# Reading a minibinder's interface with ribosomal protein uL23

The starting design is a 90-residue minibinder with three helices and a trailing loop, and it has no reliably predicted position on its target. That target is uL23, a protein of the bacterial large ribosomal subunit.

Target sequence: MKQEKLSLNDVLIRPIITEKALILREQRKYVFEVNPLANKNLVKEAVEKLFNVKVEKVNILNMKPKPKRRGIFEGKTRSWKKAVVTLKEGYTIKELEGEH

Starting binder: EEELLREYREAYELYKELPPRQAALPARSAFHWLRFFVRSMLKTDDPEEKRRYADLARYFLETFEEHRARYLRYVAEGGDEDEPIYPEEQ

Backbone model:
């Protein structure tokens, strides 16, 4: 495994489309699952280039799923990151608006 | 492009066999973006946007195939599916 820079196409894993995430879009906030190796700057660049928008800020949350204690030894944790991306005024991600 | 849609449907069948494990994450991510851009291509009436989305879809289609192949080899060699697998930097 390399510790080097992530390609932009590997930064955004998928959009989060829950009821709460859709409500945040009214505040120009879009929620994405992002690569665990991504930082704020990579997420900002990925969103700006992929959707042709301007990003005001990115908040990253380190989400740890609770370990499943099935069986006698599997205690490995898998972390994932959630990014809440706030767009500058006048921008929306039109590609996401049609999914509801 | 109709050729892209055929390739997309084939990729979808392969994607369904990928587990939600860290080692498969790069392949699954590439497929999510492939699907996103195929849908975007079908939604727009602007020929320039269609072309741009189609090019992005092809890029992620190729990325998906590469990551899937890497994942399958990794698992066949007994790799830990909870370890992420990323391509080497070029």
């Amino acid at each position: 495994m390399k510790q080097e820079k992530l390609s932009l196409n590997d930064v955004l894993i998928r959009p989060i489309i829950t009821e709460k995430a859709l409500i945040l879009r009214e505040q120009r906030k879009y929620v994405f699952e992002v690569n665990p190796l991504a930082n704020k700057n990579l997420v900002k660049e990925a969103v700006e280039k992929l959707f042709n928008v301007k990003v005001e800020k990115v908040n990253i949350l380190n989400m740890k799923p609770k370990p499943k204690r099935r069986g006698i030894f599997e205690g490995k944790t898998r972390s994932w990151k959630k990014a809440v991306v706030t767009l500058k005024e006048g921008y929306t991600i039109k590609e996401l608006e049609g999914e509801h | 492009e109709e050729e892209l849609l055929r390739e997309y449907r084939e990729a979808y069948e392969l994607y369904k066999e990928l587990p939600p494990r860290q080692a498969a994450l790069p392949a699954r991510s590439a497929f999510h973006w492939l699907r996103f851009f195929v849908r975007s291509m079908l939604k727009t009436d602007d020929p320039e946007e269609k072309r741009r989305y189609a090019d992005l879809a092809r890029y992620f289609l190729e990325t998906f195939e590469e990551h899937r192949a890497r994942y399958l080899r990794y698992v066949a060699e007994g790799g830990d599916e909870d370890e992420p697998i990323y391509p080497e930097e070029q």

All structures and binding outcomes here are computed, not measured. Each candidate makes changes to the current lead, the best binder so far, and those changes carry forward only if it takes the lead.

## 1. H67->F

Problem: Binder H67, in helix 3, has no assignable contacts yet. What does phenylalanine do here?

Solution: Predicted affinity decreases. The binder's placement remains uncertain, so contacts cannot explain why.

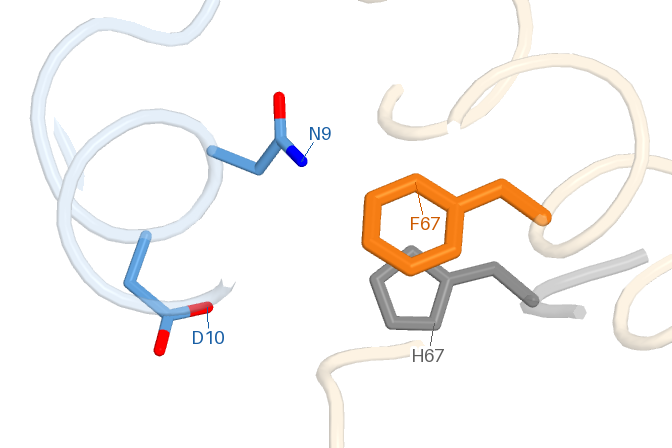
H67->F near target N9 and D10, with the old side chain gray, the new one orange and target residues blue. In every panel, a dashed line is a polar contact in that particular model; some don't hold up in repeat predictions, and the text doesn't count them.

## 2. Y59->E

Problem: Binder Y59, also in helix 3, likewise has no known partner. How does an acid compare?

Solution: Predicted affinity increases greatly, making this the current lead. The binder now has a defined placement, with E59 forming a salt bridge to target K49 and a hydrogen bond to target N9. Charge pairing probably helps anchor the helix.

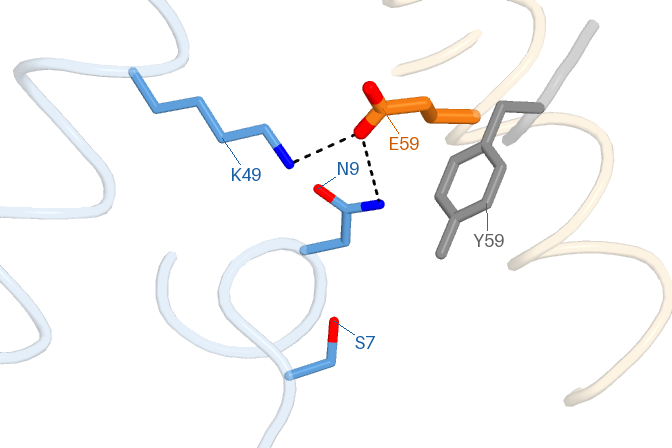
Y59->E with target S7, N9 and K49.

## 3. L25->K + E65->K

Problem: Binder L25, in helix 2, rests against target I13, while E65 in helix 3 has no lasting contact. What if both become lysine?

Solution: Predicted affinity holds about level. K25 retains target I13 and forms a salt bridge with target E33, perhaps only repaying the cost of shedding water.

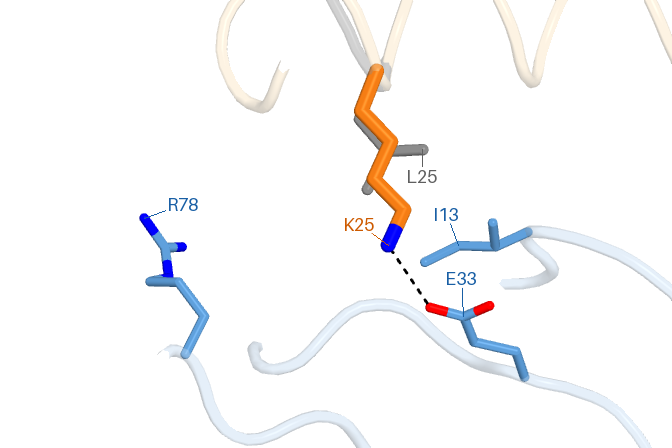
L25->K with target I13, E33 and R78.

## 4. Q22->P + H67->K

Problem: Binder Q22, in helix 2, touches target R78, and H67 hydrogen-bonds to target D10. How do proline and lysine fare?

Solution: The pair decreases predicted affinity. K67 makes a salt bridge to target D10, but P22 loses target R78. Either change could be responsible.

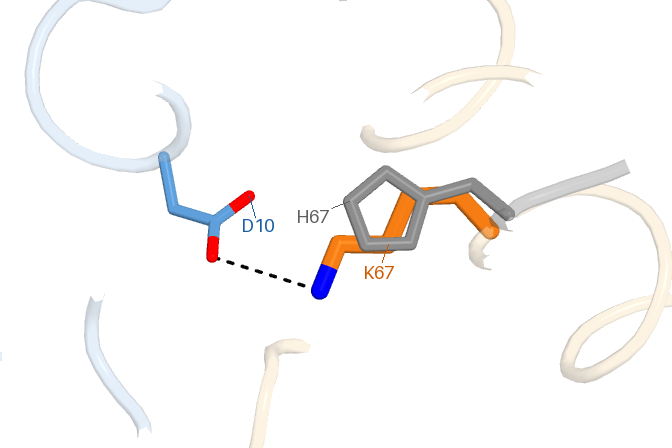
H67->K beside target D10.

## 5. H32->F

Problem: Binder H32, in helix 2, makes no consistent target contact. Does a nonpolar ring matter?

Solution: Predicted affinity is essentially unchanged, so the change is not kept. Binder F32 reaches target P15, a contact apparently too modest to count alone.

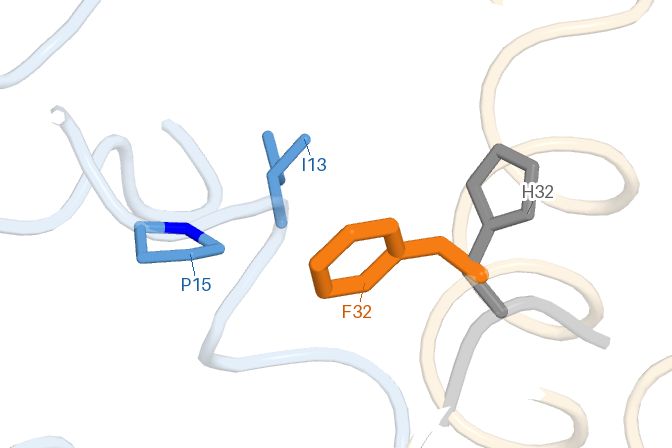
H32->F with target I13 and P15.

## 6. W33->Q

Problem: Binder W33, in helix 2, nestles against target L12, I13, R14, P15 and F51, hydrogen-bonding to the backbone of the first two. What happens with glutamine?

Solution: Predicted affinity decreases sharply. Q33 keeps only the backbone bond to target L12, suggesting that the broad ring's packing matters greatly.

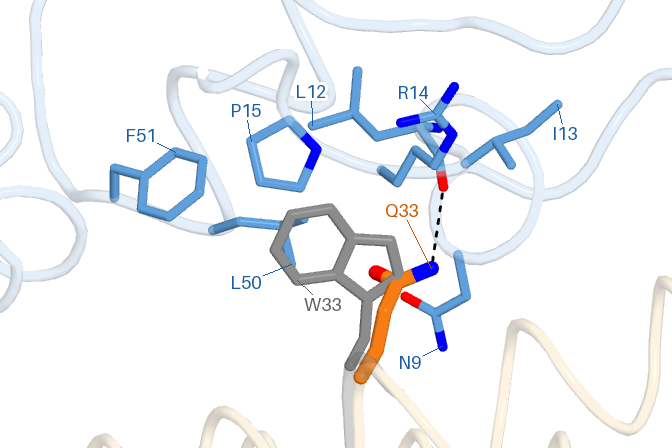
W33->Q with target L12, I13, R14, P15 and F51.

## 7. R39->N + E88->Y

Problem: Binder R39, in helix 2, has no stable partner, and E88 in the tail touches target L37. What do asparagine and tyrosine bring?

Solution: Predicted affinity barely moves. Y88 lies against target K5, L6 and L37 and bonds to the backbone of target K5 and S7. Ordering a flexible tail may offset those contacts.

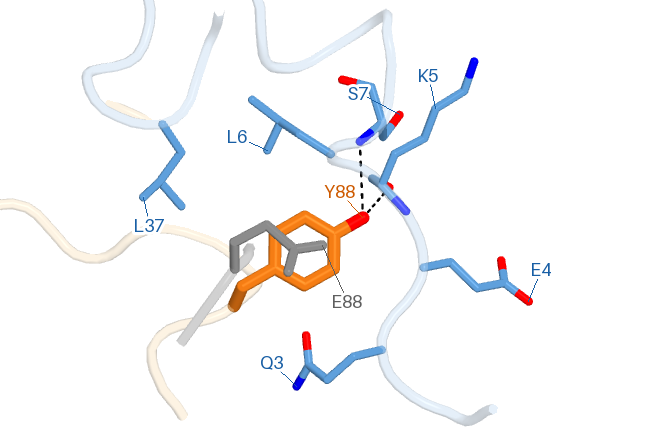
E88->Y with target K5, L6, S7 and L37.

## 8. R39->L + F60->L

Problem: Binder R39 is unengaged, while F60 in helix 3 presses against target N9 and L50. What if both become leucine?

Solution: A large decrease in predicted affinity follows, and the placement becomes uncertain. Losing the ring is a plausible cause, though neither change is tested alone.

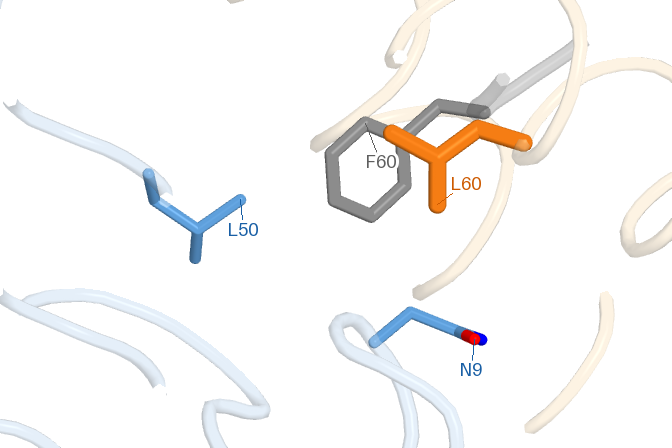
F60->L with target N9 and L50.

## 9. F36->Y + F60->S

Problem: Binder F36, in helix 2, contacts target F51, E95 and L96, and F60 meets target N9 and L50. How do hydroxyl-bearing side chains compare?

Solution: Predicted affinity decreases steeply, leaving no dependable arrangement. Serine may leave a gap, or tyrosine may bury an unpaired hydroxyl.

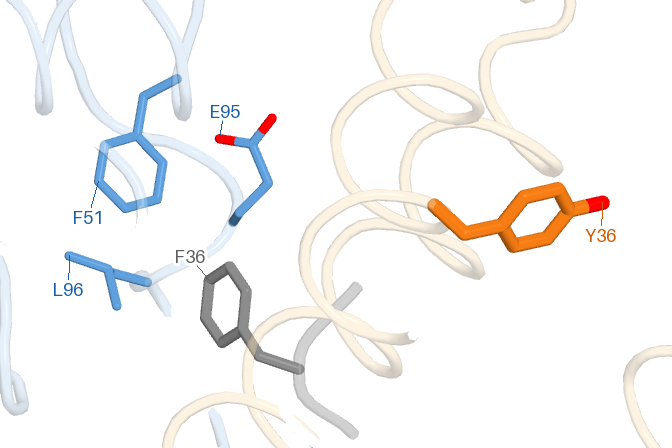
F36->Y, laid onto the earlier design's pose, with target F51, E95 and L96.

## 10. Q22->R + H67->D

Problem: Binder Q22 touches target R78, and H67 bonds to target D10. What does adding charge at both positions do?

Solution: It greatly decreases predicted affinity, and the docking is no longer clear. Each new residue would face a like charge, so repulsion is a reasonable guess.

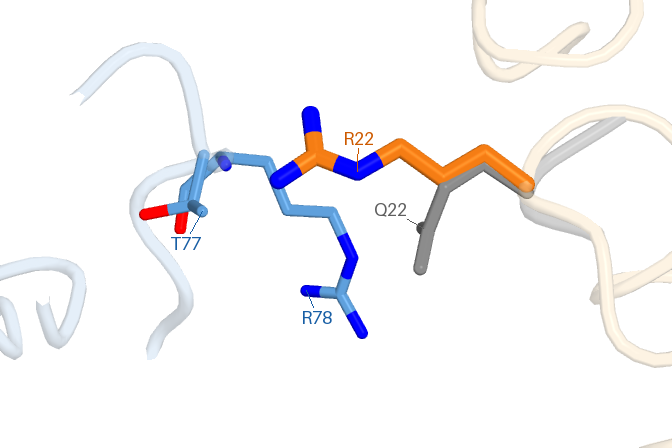
Q22->R, laid onto the earlier design's pose, with target T77 and R78.

## 11. F37->D + F60->R

Problem: Binder F37, in helix 2, and F60 both lean on target L50, with F60 also touching target N9. How does this patch respond to charges?

Solution: Predicted affinity decreases heavily, with no trustworthy placement. Charged groups probably make poor partners for an oily leucine.

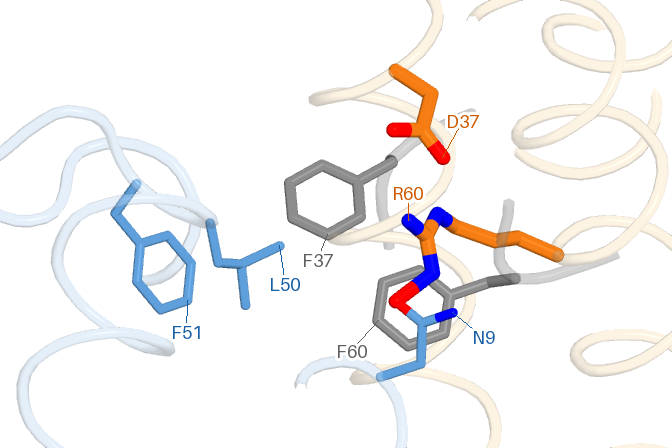
F37->D + F60->R with target N9, L50 and F51.

## 12. L25->M + Y86->N

Problem: Binder L25 touches target I13, and Y86 in the tail rests on target N35 and P36. What follows from methionine and asparagine?

Solution: Predicted affinity stays much the same. Both positions lose their contacts, while binder K43 gains a salt bridge to target E99. The losses may be minor or compensated.

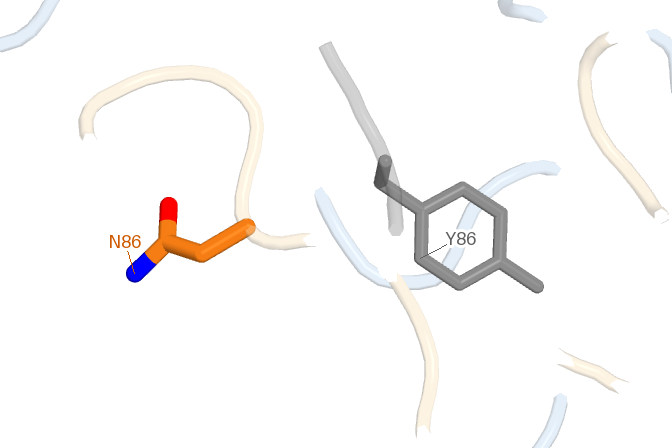
Y86->N, with the old binder laid onto the new pose and no target residue close enough to draw.

## 13. F36->Y + F60->Q

Problem: Binder F36 sits against target F51, E95 and L96, and F60 against target N9 and L50. What if tyrosine is paired with glutamine?

Solution: The decrease in predicted affinity is large, and the binding geometry is unresolved. Both changes add polarity where nonpolar packing seems preferred, but their effects cannot be separated.

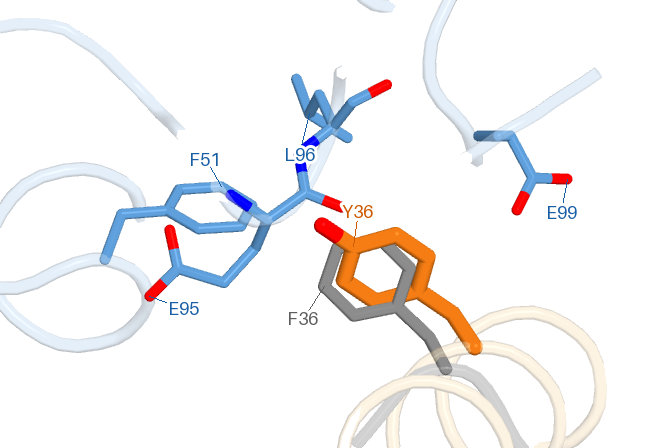
F36->Y with target F51, E95, L96 and E99.

## 14. E7->R + H32->F

Problem: Neither binder E7, in helix 1, nor H32 steadily touches the target. What happens when both change?

Solution: Predicted affinity increases, and this candidate becomes the current lead. Binder F32 meets target P15, while target E99 gains packing from binder F36 and a salt bridge from binder R39. Since H32->F alone is neutral, E7->R appears to matter, by itself or in combination. R7 has no lasting target contact, so its effect may be indirect, perhaps through overall charge.

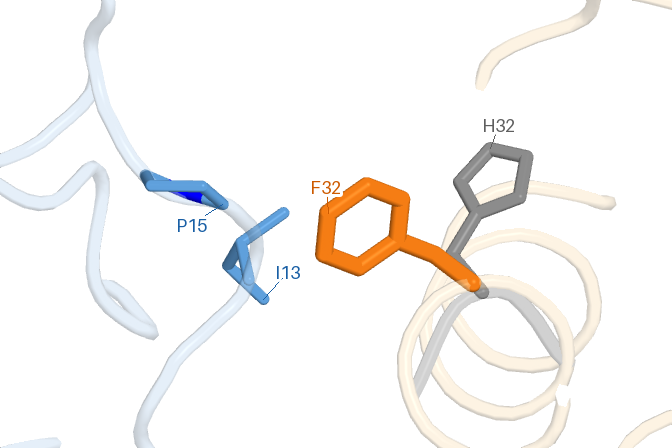
H32->F near target I13 and P15.

## 15. W33->F

Problem: Binder W33 covers target L12 through P15, plus target F32 and F51, and bonds to the backbone. How does a smaller aromatic compare?

Solution: Predicted affinity decreases. F33 retains packing with target L12, I13 and R14 but loses the backbone bonds, and binder R39 loses its salt bridge. Tryptophan likely suits this site through both its size and its ring NH.

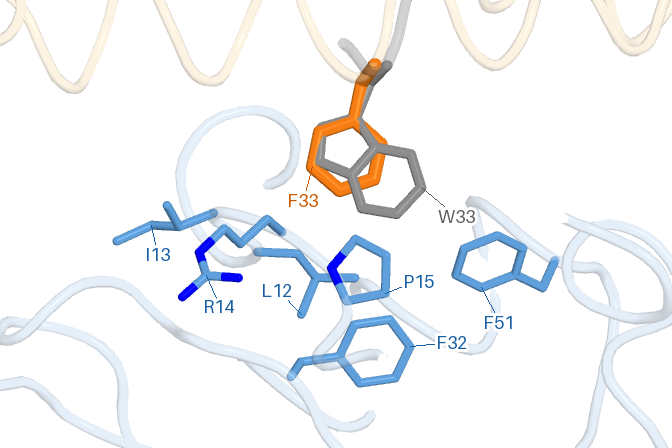
W33->F with target L12 through P15, F32 and F51.

## 16. E49->D + E88->M

Problem: Binder E49, in helix 3, pairs with target K94, while E88 now has no regular partner. What do a shorter acid and methionine do?

Solution: There is little difference in predicted affinity. D49 preserves the salt bridge, suggesting either acid can reach, and M88 touches target L37 without evident benefit.

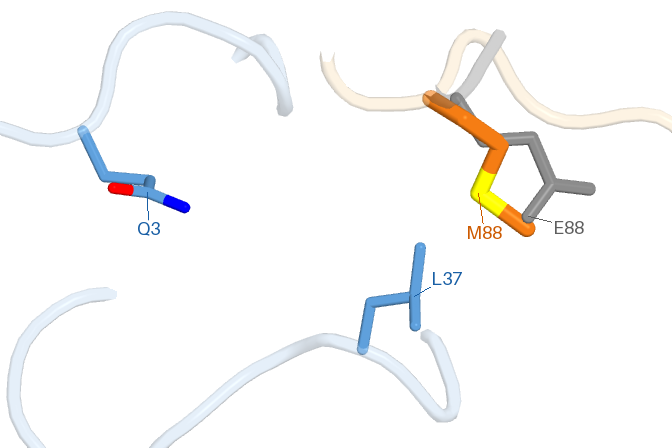
E88->M with target Q3 and L37.

## 17. T63->I + E83->Q

Problem: Binder T63, in helix 3, touches and hydrogen-bonds to target N9, while E83 in the tail grazes target K76. How do isoleucine and glutamine fare?

Solution: Together they decrease predicted affinity. I63 still touches target N9 but cannot bond to it, and binder R39 loses its salt bridge. These losses may outweigh new hydrogen bonds from binder Q83 to target R78 and binder E59 to target N9.

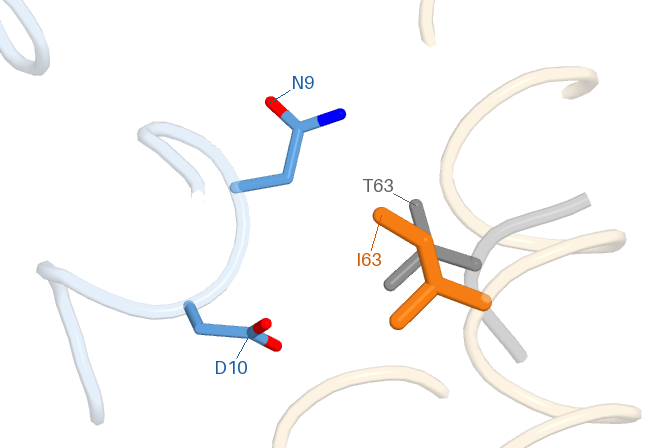
T63->I with target N9 and D10.

## 18. E89->Y

Problem: Binder E89, near the tail's end, touches target Q3. Does tyrosine make a difference?

Solution: Predicted affinity remains similar. Y89 meets target L6, binder Q22 bonds to target R78, and binder R39 loses its salt bridge, possibly an even trade.

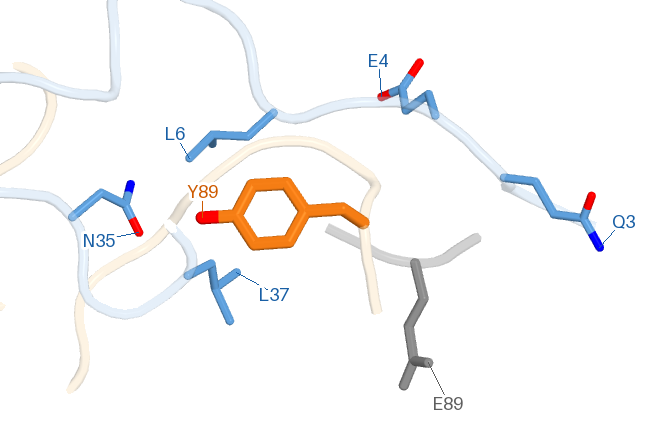
E89->Y with target Q3, E4, L6, N35 and L37.

## 19. R52->W + Y53->H

Problem: In helix 3, binder R52 bonds to the backbone of target L50 and forms a salt bridge with target E95, which binder Y53 also hydrogen-bonds. What about tryptophan and histidine?

Solution: Predicted affinity decreases. H53 keeps tyrosine's contacts, but W52 trades arginine's polar links for packing against target N52, and binder R39 loses its salt bridge. Lost charge pairing is a likely cause, though neither change is isolated.

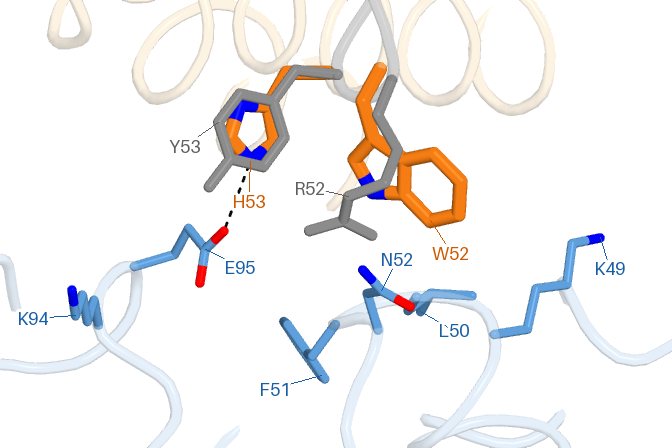
R52->W + Y53->H with target L50, N52 and E95.

## What uL23 wants from a binder

The best design overall is candidate 14, carrying E7->R + H32->F + Y59->E, with far higher predicted affinity than the start.

Final binder: EEELLRRYREAYELYKELPPRQAALPARSAFFWLRFFVRSMLKTDDPEEKRRYADLAREFLETFEEHRARYLRYVAEGGDEDEPIYPEEQ

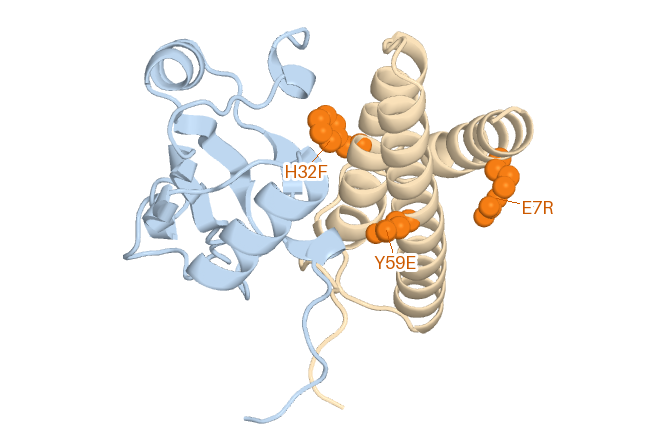
The final complex, with the target pale blue, the binder pale orange and side chains that differ from the start as orange spheres.

The predictions favor an aromatic core on binder helices 2 and 3. Tryptophan at 33 supplies both broad packing and backbone bonding around target I13. Phenylalanines at 36, 37 and 60 cover the patch around target L50, F51 and L96, though their support comes only from combined changes.

Around that core, the predictions favor matched polar partners, most clearly glutamate at 59 facing target K49. Binder R52, T63 and H67 also look worth keeping, opposite target E95, N9 and D10 respectively, as does the combination of binder R7 and F32.

The changes to avoid, on these predictions, are shrinking the core rings, making them polar or charged, and placing like charges face to face. Extra contacts from the binder's tail bring no clear predicted gain.